Biochemist: A phenylalanine, closing a run of aromatic residues, stands out at this site on the FAD assembly factor SdhE from Chromatiaceae. Our binder is a nanobody, numbered sequentially along its chain.

The target: MDHATAHLSGSSAIDEEEKRRLRWSCRRGLLELEHLLGGFLDTGFERLSPAERQAFTALLAEDDQRLNDWFFGRSLPCDPQRRALIARILAEVSVLPPPADP

The starting nanobody: QVQLQESGGGLVQAGGSLRLSCAASGTPPDIILWGWYRQAPGKEREFVAAITFQGETVYADSVKGRFTISRDNAKNTVYLQMNSLKPEDTAVYYCAVRGLDLEDGILLSYWGQGTQVTVSS

A model of the two together, with the target as the first chain:
């Protein structure tokens, strides 16, 4: 019965710790993957549903070679949700052109 | 380097249709994703539609069901068919490509100069 009282307190601190853990999980030996995954964590992750957030977290558990093959076109994952998530990451993590002359 | 040229923009009444084209020229990279983005005055640039080199398509929620992206690999061209246009779709539409630079293995993004789409009410 004590399990129900486990604490949801300090939601800001928990969110900050979760973001740090996810950011660490975005680190890669390949800079391009790190840029895509970290960029999406910064710009798109909060718009995901809870199920999609779990899918992103699971994607971060894959090794670099597998992610490289999926993101850069060598193969597709079998799961349609994972394919859609990868395409969304590629599309939404874009480099805007620099502003017109400074 | 790759150069992107958009065409097909213009003025159209609400409910109308336009078809945008984006032709790539130059030395293309290994293209990973080809997409359309738009920016209305005073707003941030937003994603519209994209197609991966494997053919997977993705759309922003605001255009899903109304816009269709397609690609012609033989012509190195991507298209955006825009149906049921609304005044909210008024923006400069940019074609973009993400690809690997074969020389450096670096992921790069290339952008067109944009084409104006204006939807009158």

What holds them together?

Structural biologist: That phenylalanine, target F72, meets binder I32, L100 and L107. CDR2 and the framework lie against the target helix running from R83 to E92, and the framework also reaches the proline-rich tail beyond it. The structures are all computed, and every effect on binding is a model's judgment of the interface rather than a measurement.

Biochemist: Each variant is compared with the incumbent, the best design so far. What does T52→D do in CDR2, where the threonine rests on target A87?

Structural biologist: The modelled interaction gets weaker, and no reliable placement of the binder emerges. An alanine offers a carboxylate no partner, so burying charge there is probably costly.

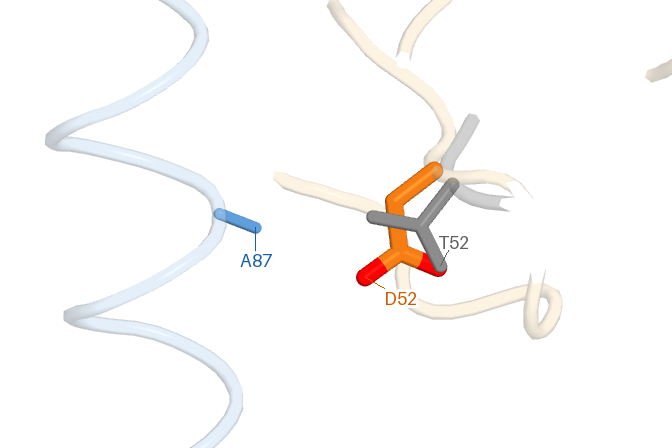
T52→D beside target A87, with the old side chain gray, the new one orange and target residues blue. Dashes in these pictures mark polar contacts in a single prediction; only those that persist from model to model count as bonds in the text.

Biochemist: Nearby, binder E56 forms a salt bridge with target R83. What about E56→K?

Structural biologist: The calculation strongly disfavors it, and the binding mode becomes uncertain. Lysine would put a positive charge beside the arginine, likely turning attraction into repulsion.

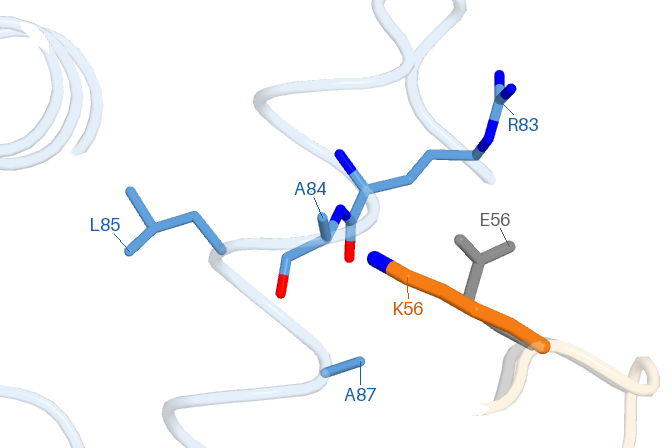
E56→K overlaid on the earlier pose, near target R83, A84 and A87.

Biochemist: In CDR1, L33 sits against target L90 and A91. How does L33→F fare?

Structural biologist: It is predicted to diminish binding sharply, leaving no trustworthy pose. Phenylalanine is still hydrophobic, but its rigid ring may not fit so close to the helix.

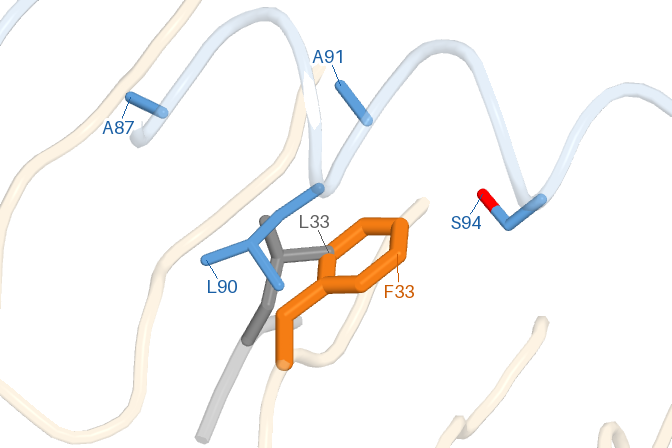
L33→F near target A87, L90 and A91.

Biochemist: And F53→L, at a CDR2 residue that only grazes target R74?

Structural biologist: The modelled interaction is essentially unchanged. Leucine brushes target G73 instead, suggesting that the ring contributes little here. The starting design remains the incumbent.

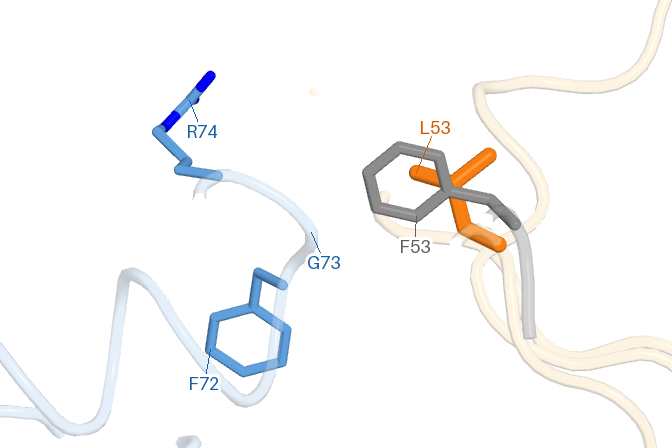
F53→L beside target F72, G73 and R74.

Biochemist: Its neighbor Q54 leans on target L76. What happens with Q54→I?

Structural biologist: The calculation disfavors it. Isoleucine still meets L76, so the contacts offer no clear explanation, though a side chain branched next to the backbone may sit awkwardly in this loop.

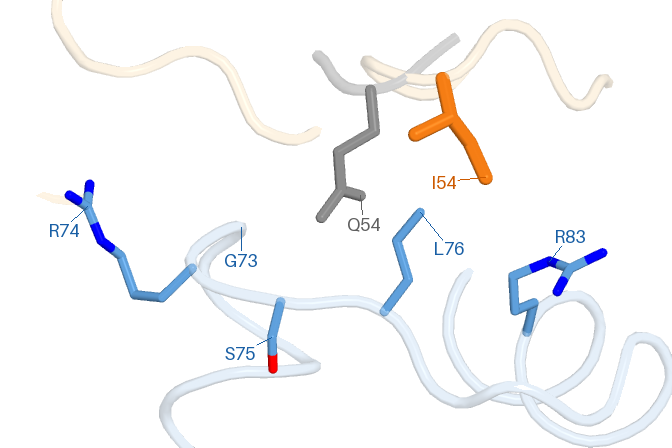
Q54→I near target G73, S75, L76 and R83.

Biochemist: In CDR3, I106 makes only glancing contact with target E32. What does I106→R do?

Structural biologist: The modelled interaction gets stronger, and this variant becomes the incumbent. The arginine has no persistent target contact in this model. A positive charge near E32 could help from a distance, but that is an inference.

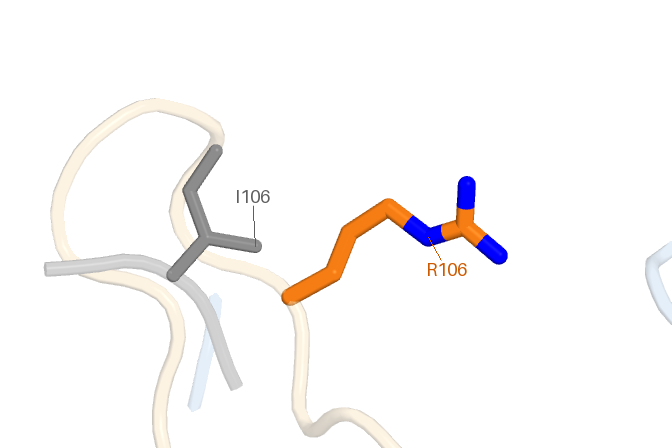
I106→R, with the old binder overlaid on the new pose and no target residue close enough to draw.

Biochemist: Suppose L33→F comes with A50→L. Binder L33 contacts target L90 and A91, while A50, in CDR2, just reaches A91.

Structural biologist: The pair is heavily disfavored by the calculation and yields no dependable pose. Both add bulk around A91. L33→F was already damaging alone, so the effect of A50→L stays unknown.

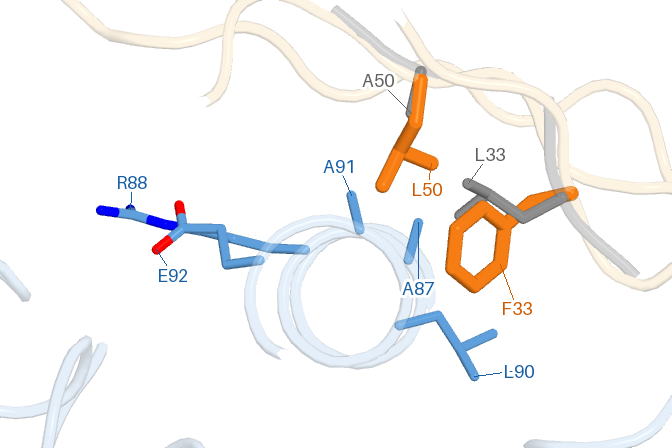
L33→F and A50→L overlaid on the earlier pose, near target A87, L90 and A91.

Biochemist: What about T52→R, again at the threonine facing target A87?

Structural biologist: Predicted binding diminishes greatly, and the model cannot settle on a placement. With both charges disfavored, this spot seems to suit a small, neutral side chain.

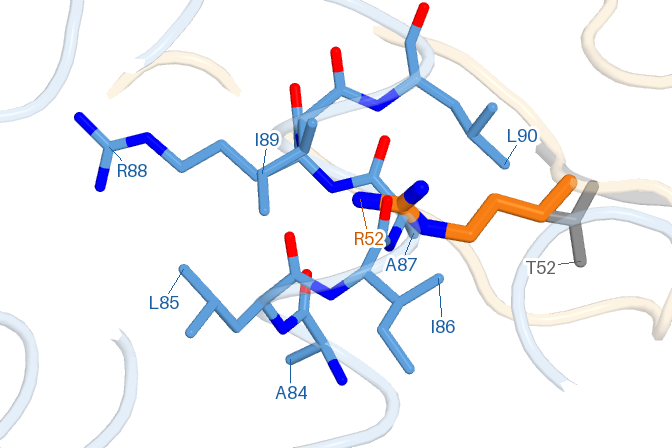
T52→R overlaid on the earlier pose, near target A84, A87 and R88.

Biochemist: In CDR3, L108 has no lasting target contact and S109 skims target S94. How do L108→Y and S109→E do together?

Structural biologist: The calculation has no real preference, so neither is kept. The glutamate lies against target V95 and hydrogen-bonds to its backbone, while the tyrosine only brushes it. Binder L107 gains contact with V95 and binder Y37 loses it, perhaps an even trade.

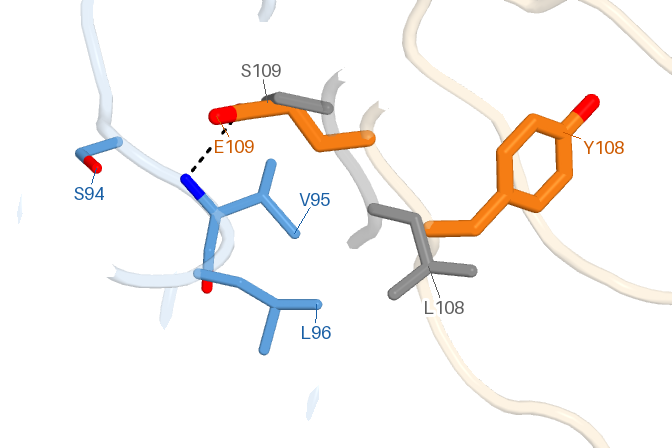
L108→Y and S109→E near target S94, V95 and L96.

Biochemist: And L108→Y alone, replacing that same unengaged leucine?

Structural biologist: That is predicted to boost binding, and it joins R106 in the incumbent. The pose shifts, and the tyrosine lies along target P97, P98 and P99. Aromatic rings stack well on prolines, a plausible source of the gain. Binder Q54 also gains a hydrogen bond to the backbone of target W70. Evidently S109→E cancelled the benefit in the paired variant.

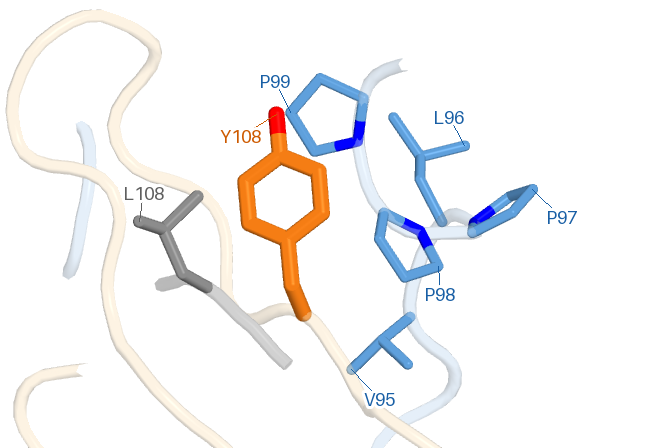
L108→Y beside target P97, P98 and P99.

Biochemist: Binder R98, in CDR3, hydrogen-bonds to the backbone of target L90, A91 and V93, and Y108 covers the prolines. What comes of R98→L with Y108→D?

Structural biologist: The modelled interaction gets much weaker, and the pose moves. Leucine rests on target S94 but cannot supply those hydrogen bonds, and aspartate loses hold of the tail. Either loss could matter, and this variant cannot separate them.

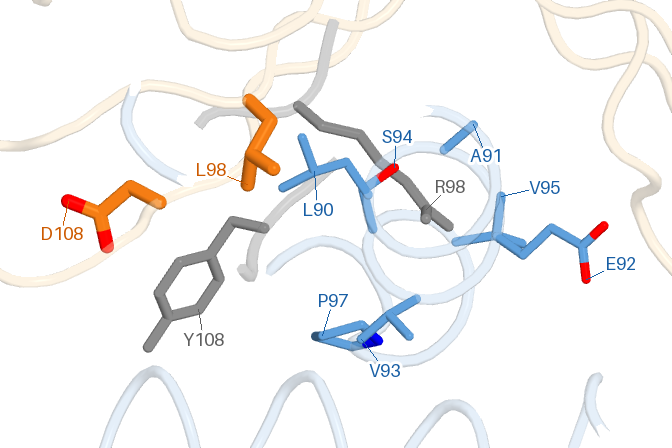
R98→L and Y108→D near target L90, A91, V93, S94 and P97.

Biochemist: Also in CDR3, the backbone of D104 hydrogen-bonds to target H35, and G105 lightly touches target L31, E32 and H35. What about D104→N with G105→S?

Structural biologist: They are disfavored by the calculation. The bond to H35 disappears, serine only skims L31 and E32, and CDR2 loses some packing. The loop may change shape, though neither replacement can be singled out.

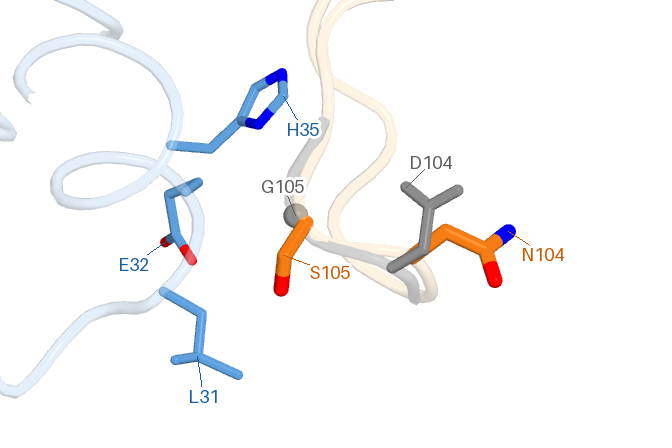
D104→N and G105→S near target L31, E32 and H35.

Biochemist: Binder Q54 now hydrogen-bonds to the backbone of target W70 and G73, besides touching L76. How does Q54→I fare in this setting?

Structural biologist: Here it is predicted to diminish binding substantially. Isoleucine keeps the L76 contact but loses the hydrogen bonds, and binder F53, E56 and L100 each lose packing. That spread suggests a poor fit that disturbs its neighbors.

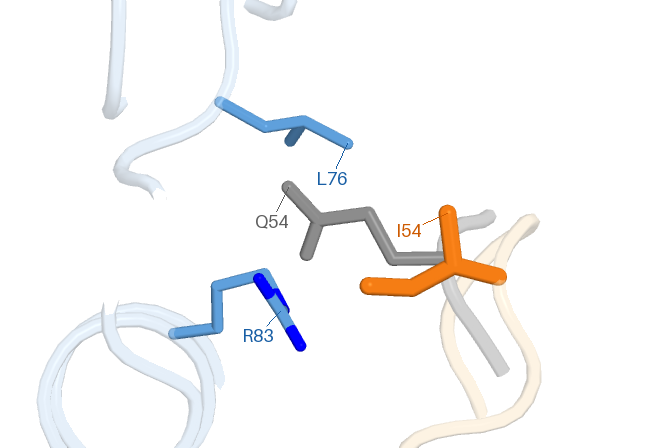
Q54→I near target L76 and R83, with the old binder overlaid on the new pose.

Biochemist: Take L33→Y with L102→Y. Binder L33 lies on target L90 and A91, while L102, in CDR3, has no stable contact.

Structural biologist: The calculation strongly disfavors the combination and finds no convincing pose. By analogy with phenylalanine, I suspect the ring at 33, but the replacements are not separated.

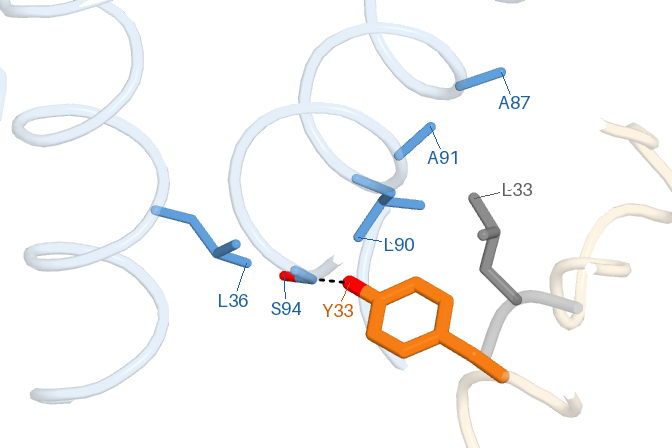
L33→Y near target L36, A87, L90 and A91.

Biochemist: And L33→E, at that same contact with L90 and A91, plus G105→P, where the glycine grazes target L31, E32 and H35?

Structural biologist: The modelled interaction becomes far weaker, with the placement unresolved. Glutamate would bring charge onto a nonpolar patch, and proline could strain CDR3. Either might be responsible.

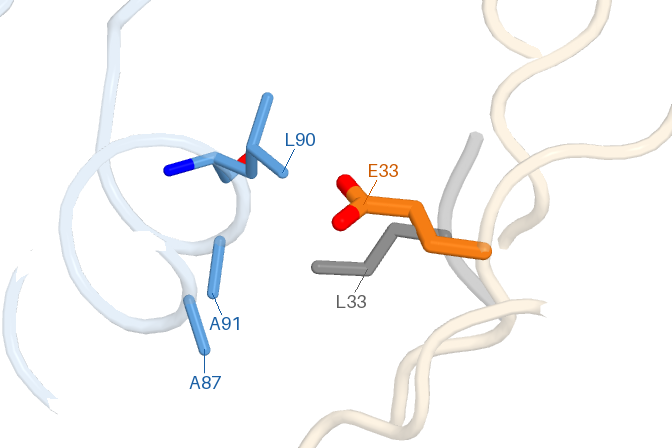
L33→E overlaid on the earlier pose, near target A87, L90 and A91.

Biochemist: What about R98→K with L102→E? The arginine bonds to the backbone of target L90, A91 and V93, and the leucine has no regular partner.

Structural biologist: The calculation favors this pair, and both enter the incumbent. Lysine preserves those hydrogen bonds, as suits a positive group among the carbonyls at a helix end. Glutamate makes no lasting contact. Binder S109 now hydrogen-bonds to the backbone of target V95 and binder L107 meets target E32, while CDR2 gives up some packing. The gain may be indirect, and neither replacement can claim it alone.

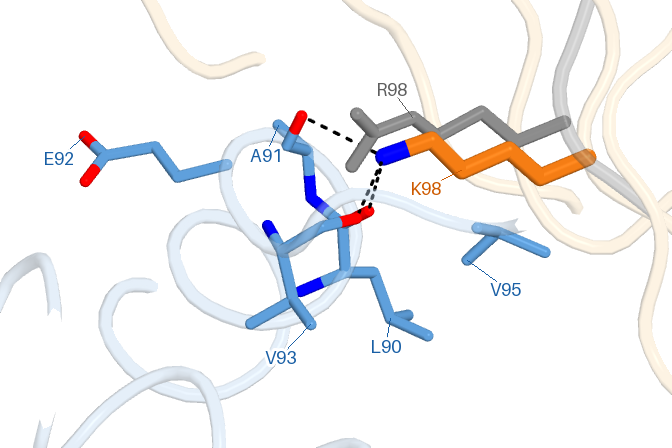
R98→K near target L90, A91, V93 and V95.

Biochemist: Binder E56 still pairs with target R83. What does E56→Q do?

Structural biologist: Predicted binding hardly changes, so E56 stays. Glutamine gives up the salt bridge but lies against target R83 and A87. Given the lysine result, avoiding positive charge seems more important than supplying negative charge.

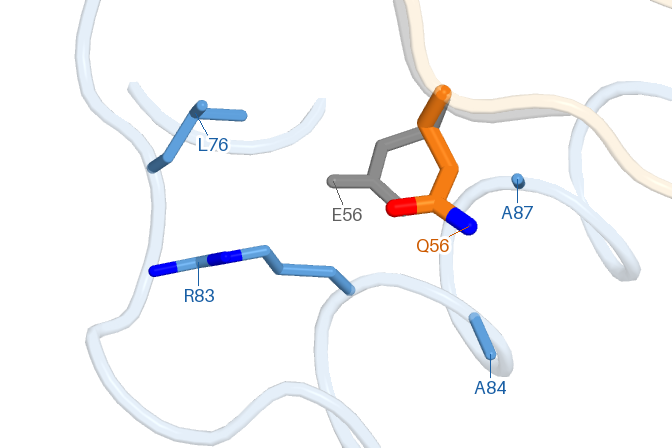
E56→Q near target L76, R83, A84 and A87.

Biochemist: Consider F53→S with Q54→L. Binder F53 now rests on target R74, and Q54 bonds to the backbone of target W70 and G73.

Structural biologist: The modelled interaction stays about level, and the incumbent stands. Serine just reaches G73, while leucine nestles against target G73, S75 and L76. So the glutamine's hydrogen bonds look replaceable, at least alongside F53→S, and isoleucine's trouble may be its shape.

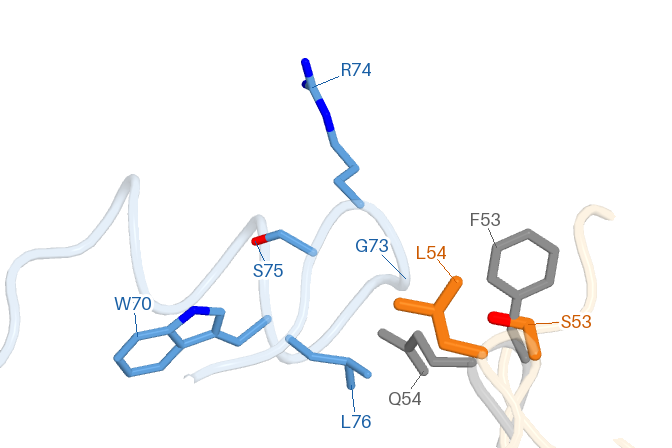
F53→S and Q54→L near target W70, G73, R74, S75 and L76.

Biochemist: Binder D104 currently has no firm contact, while S109 hydrogen-bonds to the backbone of target V95 and L96. What about D104→I with S109→E?

Structural biologist: They are predicted to diminish binding. Isoleucine finds no partner. Glutamate still touches V95 but loses the hydrogen bonds, and binder Y108 slips off target P97. A looser hold on the tail is a plausible cause, though D104→I may contribute.

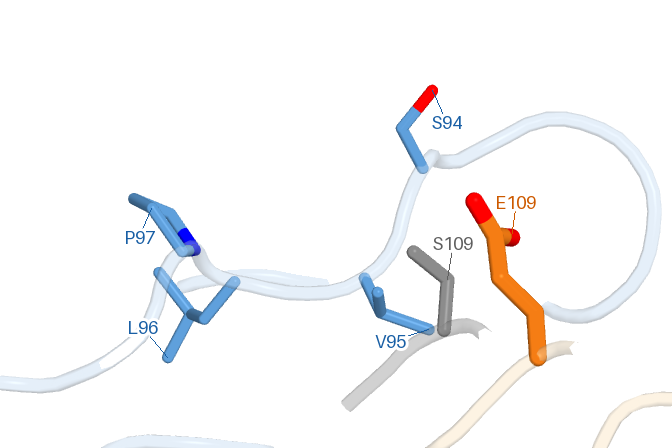
S109→E near target S94, V95, L96 and P97.

Biochemist: Which design comes out best overall?

Structural biologist: The one carrying R98→K, L102→E, I106→R and L108→Y, all in CDR3. Its modelled interaction is far stronger than the starting design's, and its interface is confidently predicted. In this model, binder R106 does form a salt bridge with target E32.

Its sequence: QVQLQESGGGLVQAGGSLRLSCAASGTPPDIILWGWYRQAPGKEREFVAAITFQGETVYADSVKGRFTISRDNAKNTVYLQMNSLKPEDTAVYYCAVKGLDEEDGRLYSYWGQGTQVTVSS

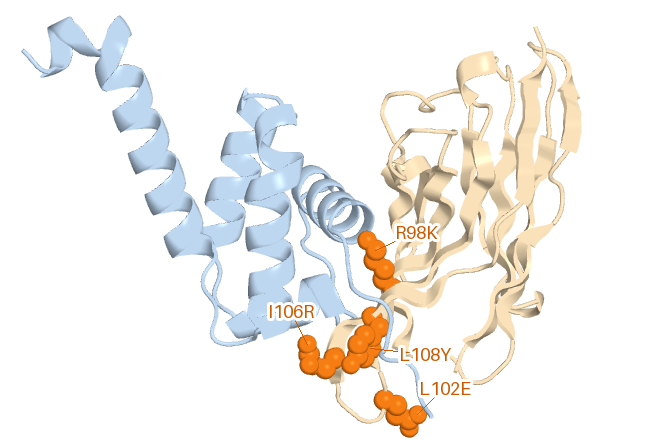
The whole final complex, with the target pale blue, the binder pale orange and side chains that differ from the start as orange spheres.

Biochemist: So what does this target want from a binder?

Structural biologist: The predictions favor leucine at binder 33 against target L90 and A91, and a small, neutral residue at 52 over A87. Hydrophobic binder I32, L100 and L107 surround target F72, though none was varied. Binder 56 suits glutamate or glutamine beside target R83, 54 suits glutamine or possibly leucine, and 53 is tolerant.

In CDR3, they favor a positive hydrogen-bond donor at 98 for the target's helix end, arginine at 106 near target E32, tyrosine at 108 along the prolines, and serine at 109 against the tail's backbone. They argue against aromatic bulk at 33, charge at 52, isoleucine at 54, positive charge at 56 and, less certainly, glutamate at 109 or disturbing D104 and G105.